# An antibody Fv against a CENP-V/GFA domain

The target was a CENP-V/GFA domain-containing protein from Dothideomycetes.

Target sequence (residues cited without a prefix): MNGSCQCGSVKFTTPTTQPIRLYCCHCLHCQKQSTSAFGTSAIFPAFSLPKDAPVGLWVNKKTDSGKAMNCYFCKNCGSRIMHDRGIGTVSVKGGLLDGLDWNDGIHIWTKRAVVPIPQGAVTHEGQPPSNENKKPLHQANY

Starting Fv (chains H: and L:, each numbered sequentially): VH: QVQLVQSGAEVKKPGASVKVSCKAFGYTFTDYDMHWVRQAPGQGLEWVGWIDLNNGDTNYAQKFQGRVTMTRDTSISTAYMELSRLRSDDTAVYYCARAANGKALFIIWGQGTMVTVSS VL: DIQMTQSPSSVSASVGDRVTIACRASESVDEALNWYQQRPGKAPQLLIYAVEYLGSGVPSRFSGSGSGTDFTLTINSLQPEDFATYYCQQSKDETGTFGGGTKLEIK

A model of the two together, with the target as the first chain:
């Protein structure tokens, strides 16, 4: 799956053609980070951004989970690109990716939502439960 | 296609040094880290260390500190691991494995290089 | 250093059996826990990463669970190709420490 920042200075290809999970997060931090009604996260196996691209790093130590998160952004246009907690997956900001199916989005922290949630969507009022609400990846679509 | 191809088997005497190479194909070599993992015959996997292929920074397991040196040549997309003052318990298959920068998730492995240390 | 302990060290089982392998970390590794399969004479291959996600081409009879310090690999309905050695590995830090391995043998 191809992606880029707003200005095009950071271009990348994800290691799989589909994300493991797609989240639409309505928490306050994601509203601020995205400057929008909710943030979007497409989860992929960890991969490297190009070393020659203008990528900045912000280490967010004050997360809701209490775990530090590496937040990568474009130095030229400020687009947030991916978040990485060091567990073997990365959260790519969904708006940067071509070809996502947003009907697969799991809406989390919906108790803070400021827009309607699509009828029939999988929802959680807060953080998703560990392993129970993740769509299992039983096939080699990584 | 992404792959790692290692140098051939080596036979060494105690006290010698060995240098194993790992050549990368099919991706931008300097975007990734290279890890080295060894396996003595009939034994488990043992992490040796990593090298950042862009800037050359290294981190070694405490057991190998002072005996191992990891280097790279970016012009030929090749990583190296050198182990000095060899002893018989260094006899093992030595693997290189690629990881995303700052990570230790090993999706791509070399085929392994057998190093035999015998008197 | 984070130490990884695997149990059992070996298992004998038959085709069609269900097998469970345990892995314990000396301190929390959060969800940065991976499993590798190694067939005789071959390099290890990634099986499961981040506790539960299947590696590329890995069949759904493999599953992983756990968090923090205690983790489990489960193989449902063993196939002949599953007789191999299995390693857990923490990747919370950049060091990638492995468990001692579990050899799965045909009964």

All structures and binding outcomes here were computed predictions, not measurements.

## The loops around Lys51 and Arg85

The first variant was H:Asp31Asn + H:Lys103Glu. In CDR-H1, H:Asp31 lay against Pro50 and Lys51, hydrogen-bonding to the Lys51 backbone and, through its own backbone, to Ser48. In CDR-H3, H:Lys103 formed a salt bridge with Asp84. Predicted affinity was lower than for the start, and no reliable pose emerged. Repulsion from Asp84 may have contributed.

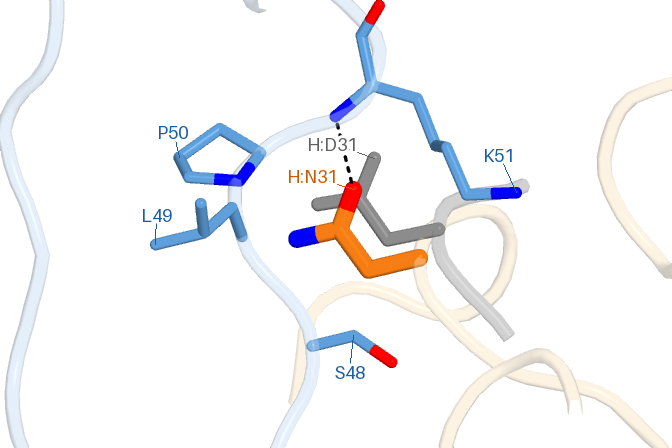
H:Asp31Asn is shown beside Ser48, Pro50 and Lys51, with the old side chain gray, the new one orange and target residues blue. Throughout, dashed lines are the polar contacts of just the one model drawn; the text counts only contacts that most of the models share.

Next, H:Asp31Asn alone removed the charge beside Lys51. It also scored below the start, which remained the working design. Its pose was uncertain, but an acid plausibly suited the neighboring lysine better than a neutral amide did.

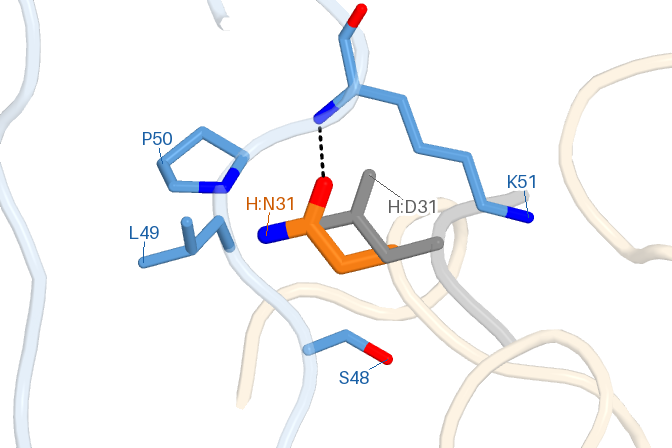
H:Asp31Asn is shown with Ser48 through Lys51.

L:Glu31Trp + L:Gly55Leu replaced a CDR-L1 glutamate that paired with Arg85 and rested on Ile87, and a CDR-L2 glycine that grazed Tyr142. The combination was computed to be unfavorable. The complex could not be placed with confidence, so crowding by either larger side chain remained conjecture.

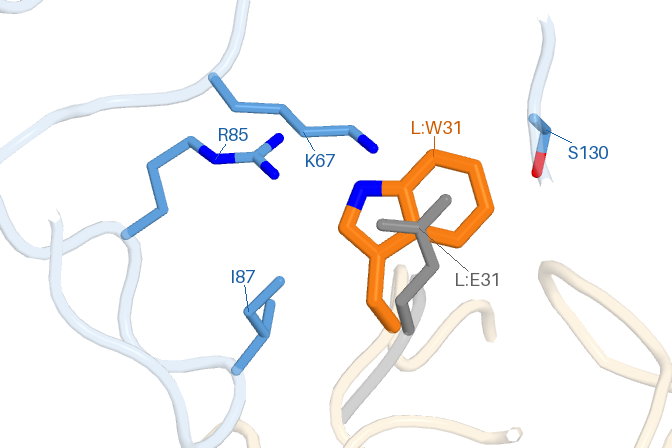
L:Glu31Trp is overlaid on the earlier pose near Lys67, Arg85 and Ile87.

## The base of CDR-H3

H:Ile107Phe altered a residue with no persistent target contact. Predicted affinity was far higher, and this variant became the working design. The ring packed against Pro45 and Tyr142, probably reaching a nonpolar surface that isoleucine could not. Elsewhere, Lys51 gained a salt bridge with H:Asp33 and a hydrogen bond with H:Asn101, while H:Lys103 met Ala46.

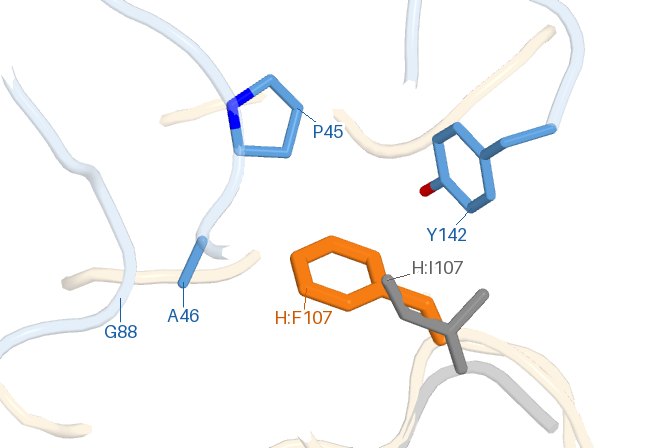
H:Ile107Phe is shown among Pro45, Ala46, Gly88 and Tyr142.

## Polar contacts at Arg85, Lys51 and Lys67

L:Glu31Gly removed the side chain that engaged Arg85 and Ile87. Predicted affinity was essentially unchanged, and the edit was not kept. Glycine only brushed Ile87, suggesting that the salt bridge had brought little net benefit.

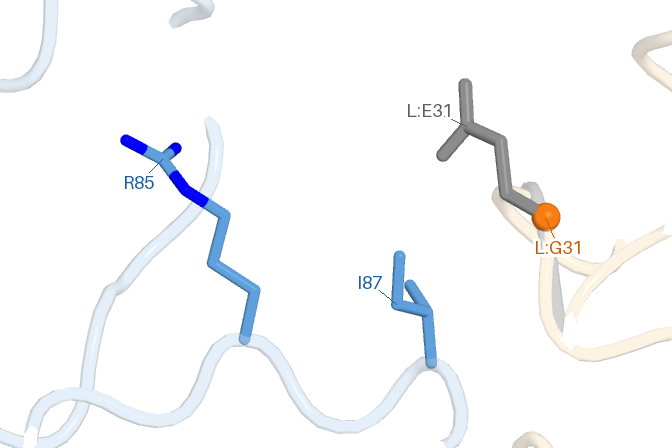
L:Glu31Gly is shown beside Arg85 and Ile87.

In CDR-H2, H:Asp52Ser replaced a salt-bridge partner of Lys51. The variant scored below the working design. Serine made no lasting contact, the bonds from H:Asp33 and H:Asn101 to Lys51 disappeared, and L:Glu31 lost Arg85. The aspartate apparently helped organize a polar network around the lysine.

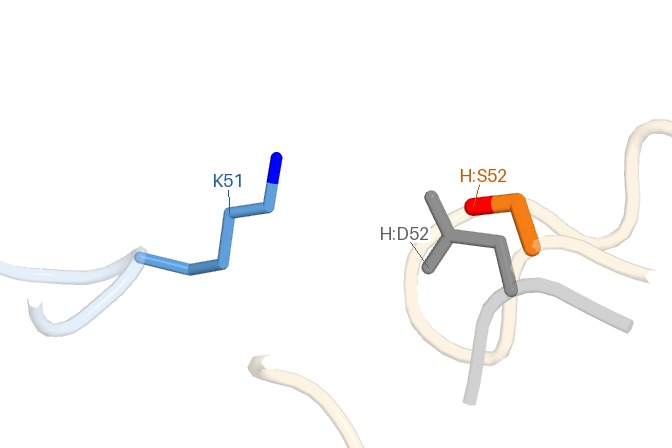
H:Asp52Ser is shown with Lys51.

L:Asp30Asn + L:Thr95Pro changed a CDR-L1 aspartate that packed and paired with Lys67, and a CDR-L3 threonine without stable target contact. It scored about level with the working design and was set aside. Asparagine skimmed Lys67, and proline stayed clear of the target. New contacts from L:Ser56 and L:Gly57 to Asn141 may have offset losses at Lys67, Ala46 and Arg85.

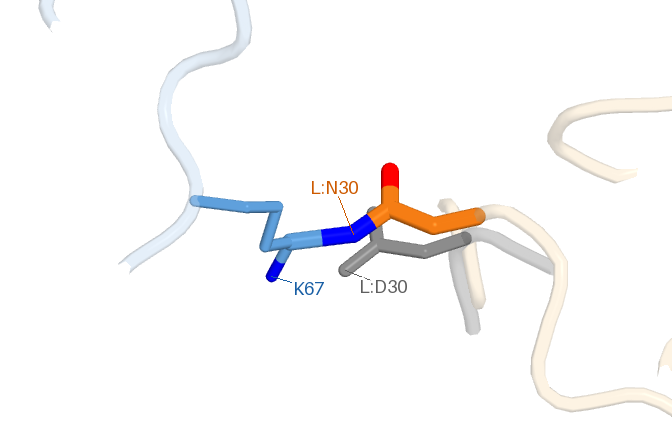
L:Asp30Asn is shown next to Lys67.

H:Asn101His edited a CDR-H3 residue whose backbone bonded to Ser48 and whose side chain touched and hydrogen-bonded to Lys51. The edit was computed to be unfavorable. Histidine kept those contacts, but H:Asp33 lost Lys51 and H:Lys103 lost Ala46, perhaps because the larger ring disturbed its neighbors.

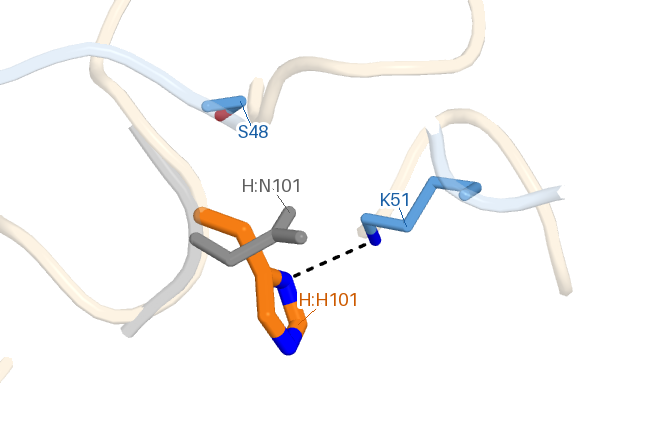
H:Asn101His is shown with Ser48 and Lys51.

H:Asp31Met + L:Ser56Met replaced the aspartate contacting Ser48, Pro50 and Lys51, and a CDR-L2 serine that bonded to the Ala140 backbone and leaned on Tyr142. Predicted affinity was far lower. H:Met31 kept the Ser48 bond and touched Leu49 and Pro50, while L:Met56 touched Ala140 and Tyr142. This packing evidently did not repay the lost side-chain hydrogen bonds, though neither edit was tested alone.

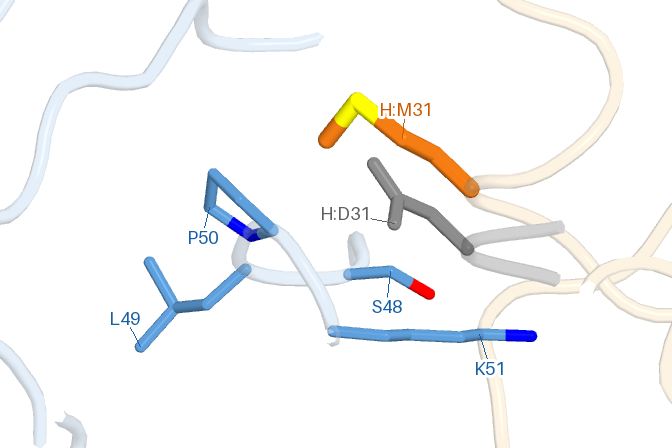
H:Asp31Met is shown alongside Ser48, Leu49, Pro50 and Lys51.

## The surface around Pro45, Ser48 and Gly88

Within CDR-H3, H:Leu105Ile + H:Phe107Ile exchanged the leucine lying on Gly88 and the ring against Pro45 and Tyr142. The variant scored far below the working design and gave no dependable pose. Undoing the phenylalanine gain probably explained much of the drop, leaving the effect at H:105 unresolved.

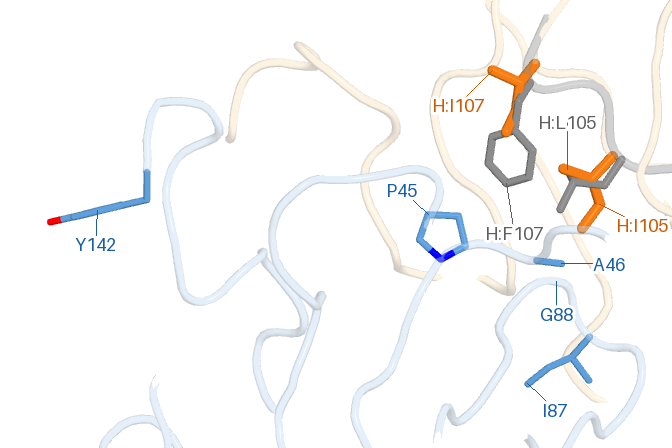
H:Leu105Ile + H:Phe107Ile is shown near Pro45, Gly88 and Tyr142.

H:Tyr32Asp put a small acid in place of the CDR-H1 ring that rested on Ser48. It was computed to be strongly unfavorable. The new residue hydrogen-bonded to Ser48 and, through its backbone, to Lys51, but H:Asp31 lost Pro50, H:Asn101 lost its Lys51 bond and L:Tyr49 lost Gly88. The ring's bulk seemed to support the surrounding interface.

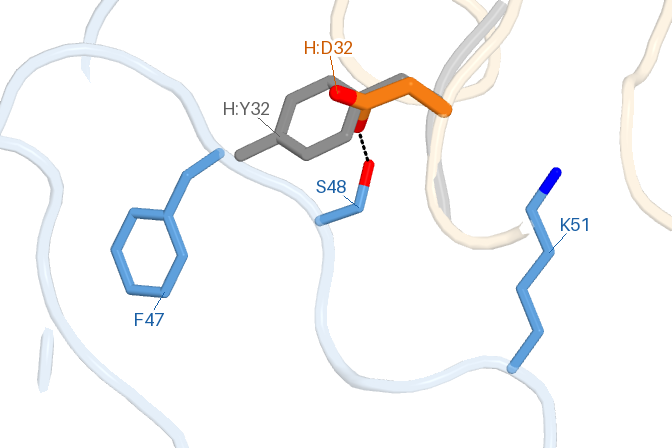
H:Tyr32Asp is shown with Phe47, Ser48 and Lys51.

H:Leu105Val + L:Glu31Ser shortened the leucine on Gly88 and the glutamate at Arg85 and Ile87. Predicted affinity was lower. Valine scarcely reached Gly88, and serine retained only Ile87. Nearby CDR-H3 contacts rearranged, H:Asp33 lost Lys51 and L:Glu52 lost Lys134. Since glycine had been tolerated at L:31, valine was the likelier cause.

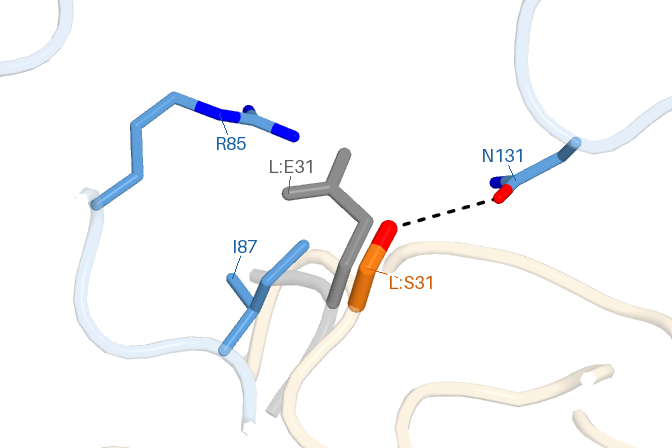
L:Glu31Ser is shown near Arg85, Ile87 and Asn131.

H:Phe107Val substituted a small branched side chain for the ring contacting Pro45 and Tyr142. This scored far below the working design, and its pose was unresolved. Like isoleucine, valine presumably lacked the reach and flat face that this patch favored.

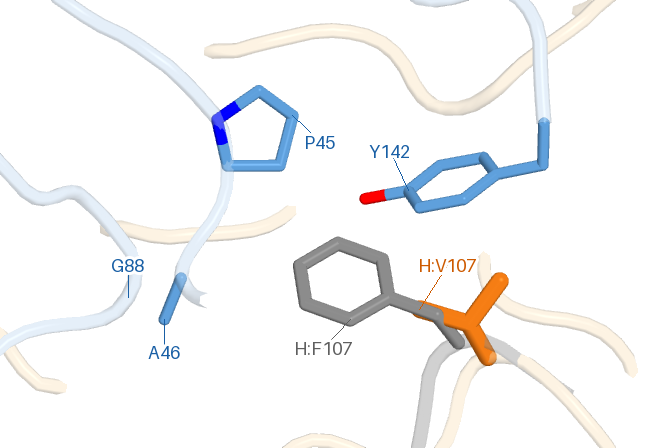
H:Phe107Val is shown among Pro45, Ala46, Gly88 and Tyr142.

## The light chain at Ile87 and Tyr142

In CDR-L1, L:Asp30Asn + L:Ala32Asn replaced the salt-bridge partner of Lys67 and an alanine in faint contact with Gly86 and Ile87. Predicted affinity was higher, and the pair entered the working design. L:Asn30 hydrogen-bonded to the backbone of Gly86, and L:Asn32 to those of Gly86 and Gly88. The pose shifted: H:Asp31 left Ser48, Pro50 and Lys51 for Thr13, while H:Tyr32 engaged Thr13 and Thr14. Amides likely suited the accessible backbone of this glycine-rich loop, although neither edit could be credited alone.

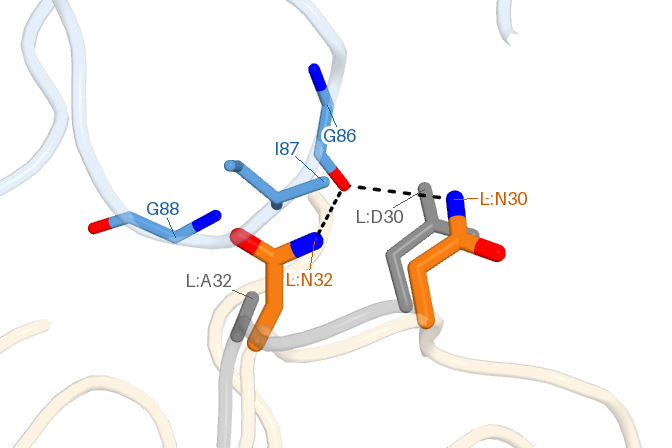
L:Asp30Asn + L:Ala32Asn is shown by Gly86, Ile87 and Gly88, with the previous binder overlaid on the new pose.

L:Glu31Gly + L:Ser56Gly removed the glutamate, now paired with Lys67 and touching Ile87, and the serine that contacted Ala140 and Tyr142. The variant scored above the working design and replaced it. L:Gly31 lightly touched Ile87 and Gly88, and L:Gly56 kept only a backbone hydrogen bond to Tyr142. These sparser contacts did not explain the gain, though glycine may have eased loop strain.

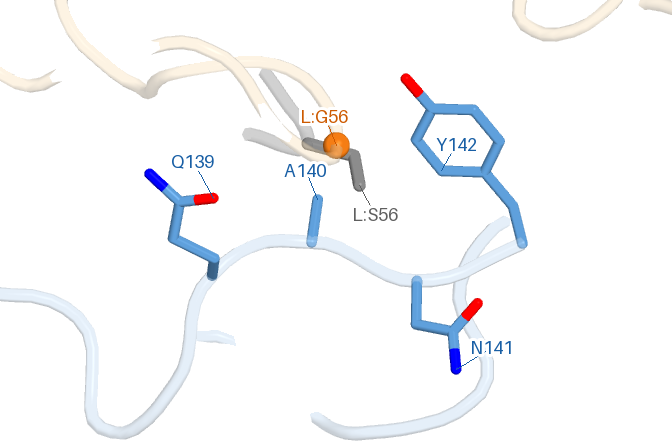
L:Ser56Gly is shown with Gln139 through Tyr142.

H:Trp50Tyr + L:Gly56Val changed a CDR-H2 tryptophan at the fringe of Lys51 and the glycine bonded to Tyr142. The pair was computed to be unfavorable. Tyrosine remained peripheral, while valine kept the backbone bond and packed against Ala140, Asn141 and Tyr142. H:Asp31 and H:Arg98 also gained contacts, but H:Tyr32 lost Thr13. No clear cause emerged from this mixed picture.

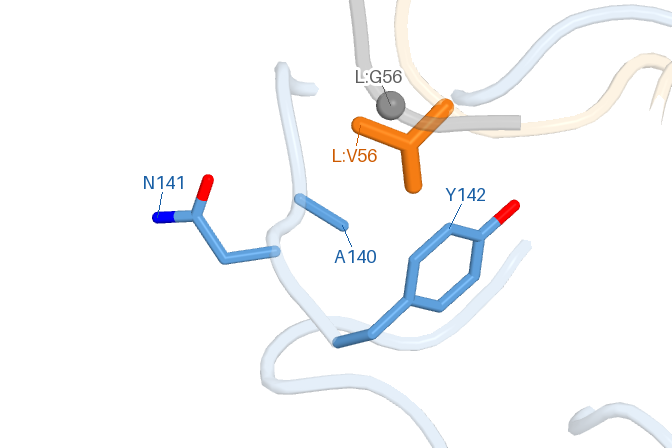
L:Gly56Val is shown beside Ala140, Asn141 and Tyr142.

## The interface as a whole

The best design carried H:Ile107Phe + L:Asp30Asn + L:Glu31Gly + L:Ala32Asn + L:Ser56Gly. Its predicted affinity was far higher than that of the start, and its interface was modeled with confidence.

Final Fv: VH: QVQLVQSGAEVKKPGASVKVSCKAFGYTFTDYDMHWVRQAPGQGLEWVGWIDLNNGDTNYAQKFQGRVTMTRDTSISTAYMELSRLRSDDTAVYYCARAANGKALFFIWGQGTMVTVSS VL: DIQMTQSPSSVSASVGDRVTIACRASESVNGNLNWYQQRPGKAPQLLIYAVEYLGGGVPSRFSGSGSGTDFTLTINSLQPEDFATYYCQQSKDETGTFGGGTKLEIK

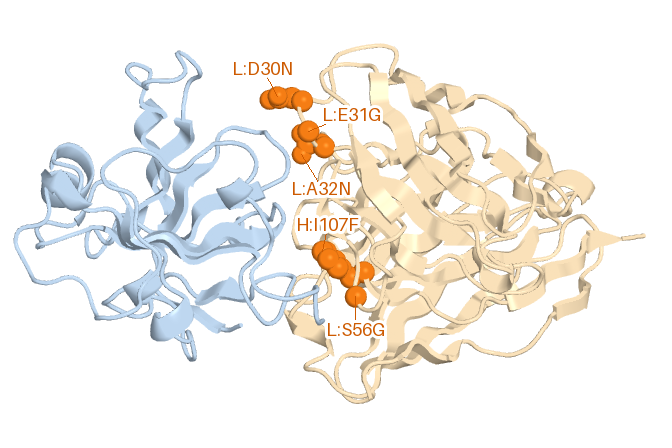
The final complex is shown with the target pale blue, the binder pale orange and side chains differing from the start as orange spheres.

The predictions most clearly favored aromatic rings: phenylalanine at H:107, against Pro15, Pro45 and Tyr142, and tyrosine at H:32, finally against Thr13 and Thr14. The unedited L:Tyr49 and L:Tyr53 added packing around Ile20. The models also preferred asparagines together at L:30 and L:32, bonding to the Gly86–Gly88 backbone, and glycines together at L:31 and L:56. Before the pose shifted, they favored acids at H:31 and H:52, asparagine at H:101 and probably leucine at H:105.

They disfavored shrinking the rings at H:32 and H:107 or disturbing the polar network around Lys51. Larger nonpolar residues at L:55 or L:56 also appeared only in lower-scoring variants, though always alongside another edit.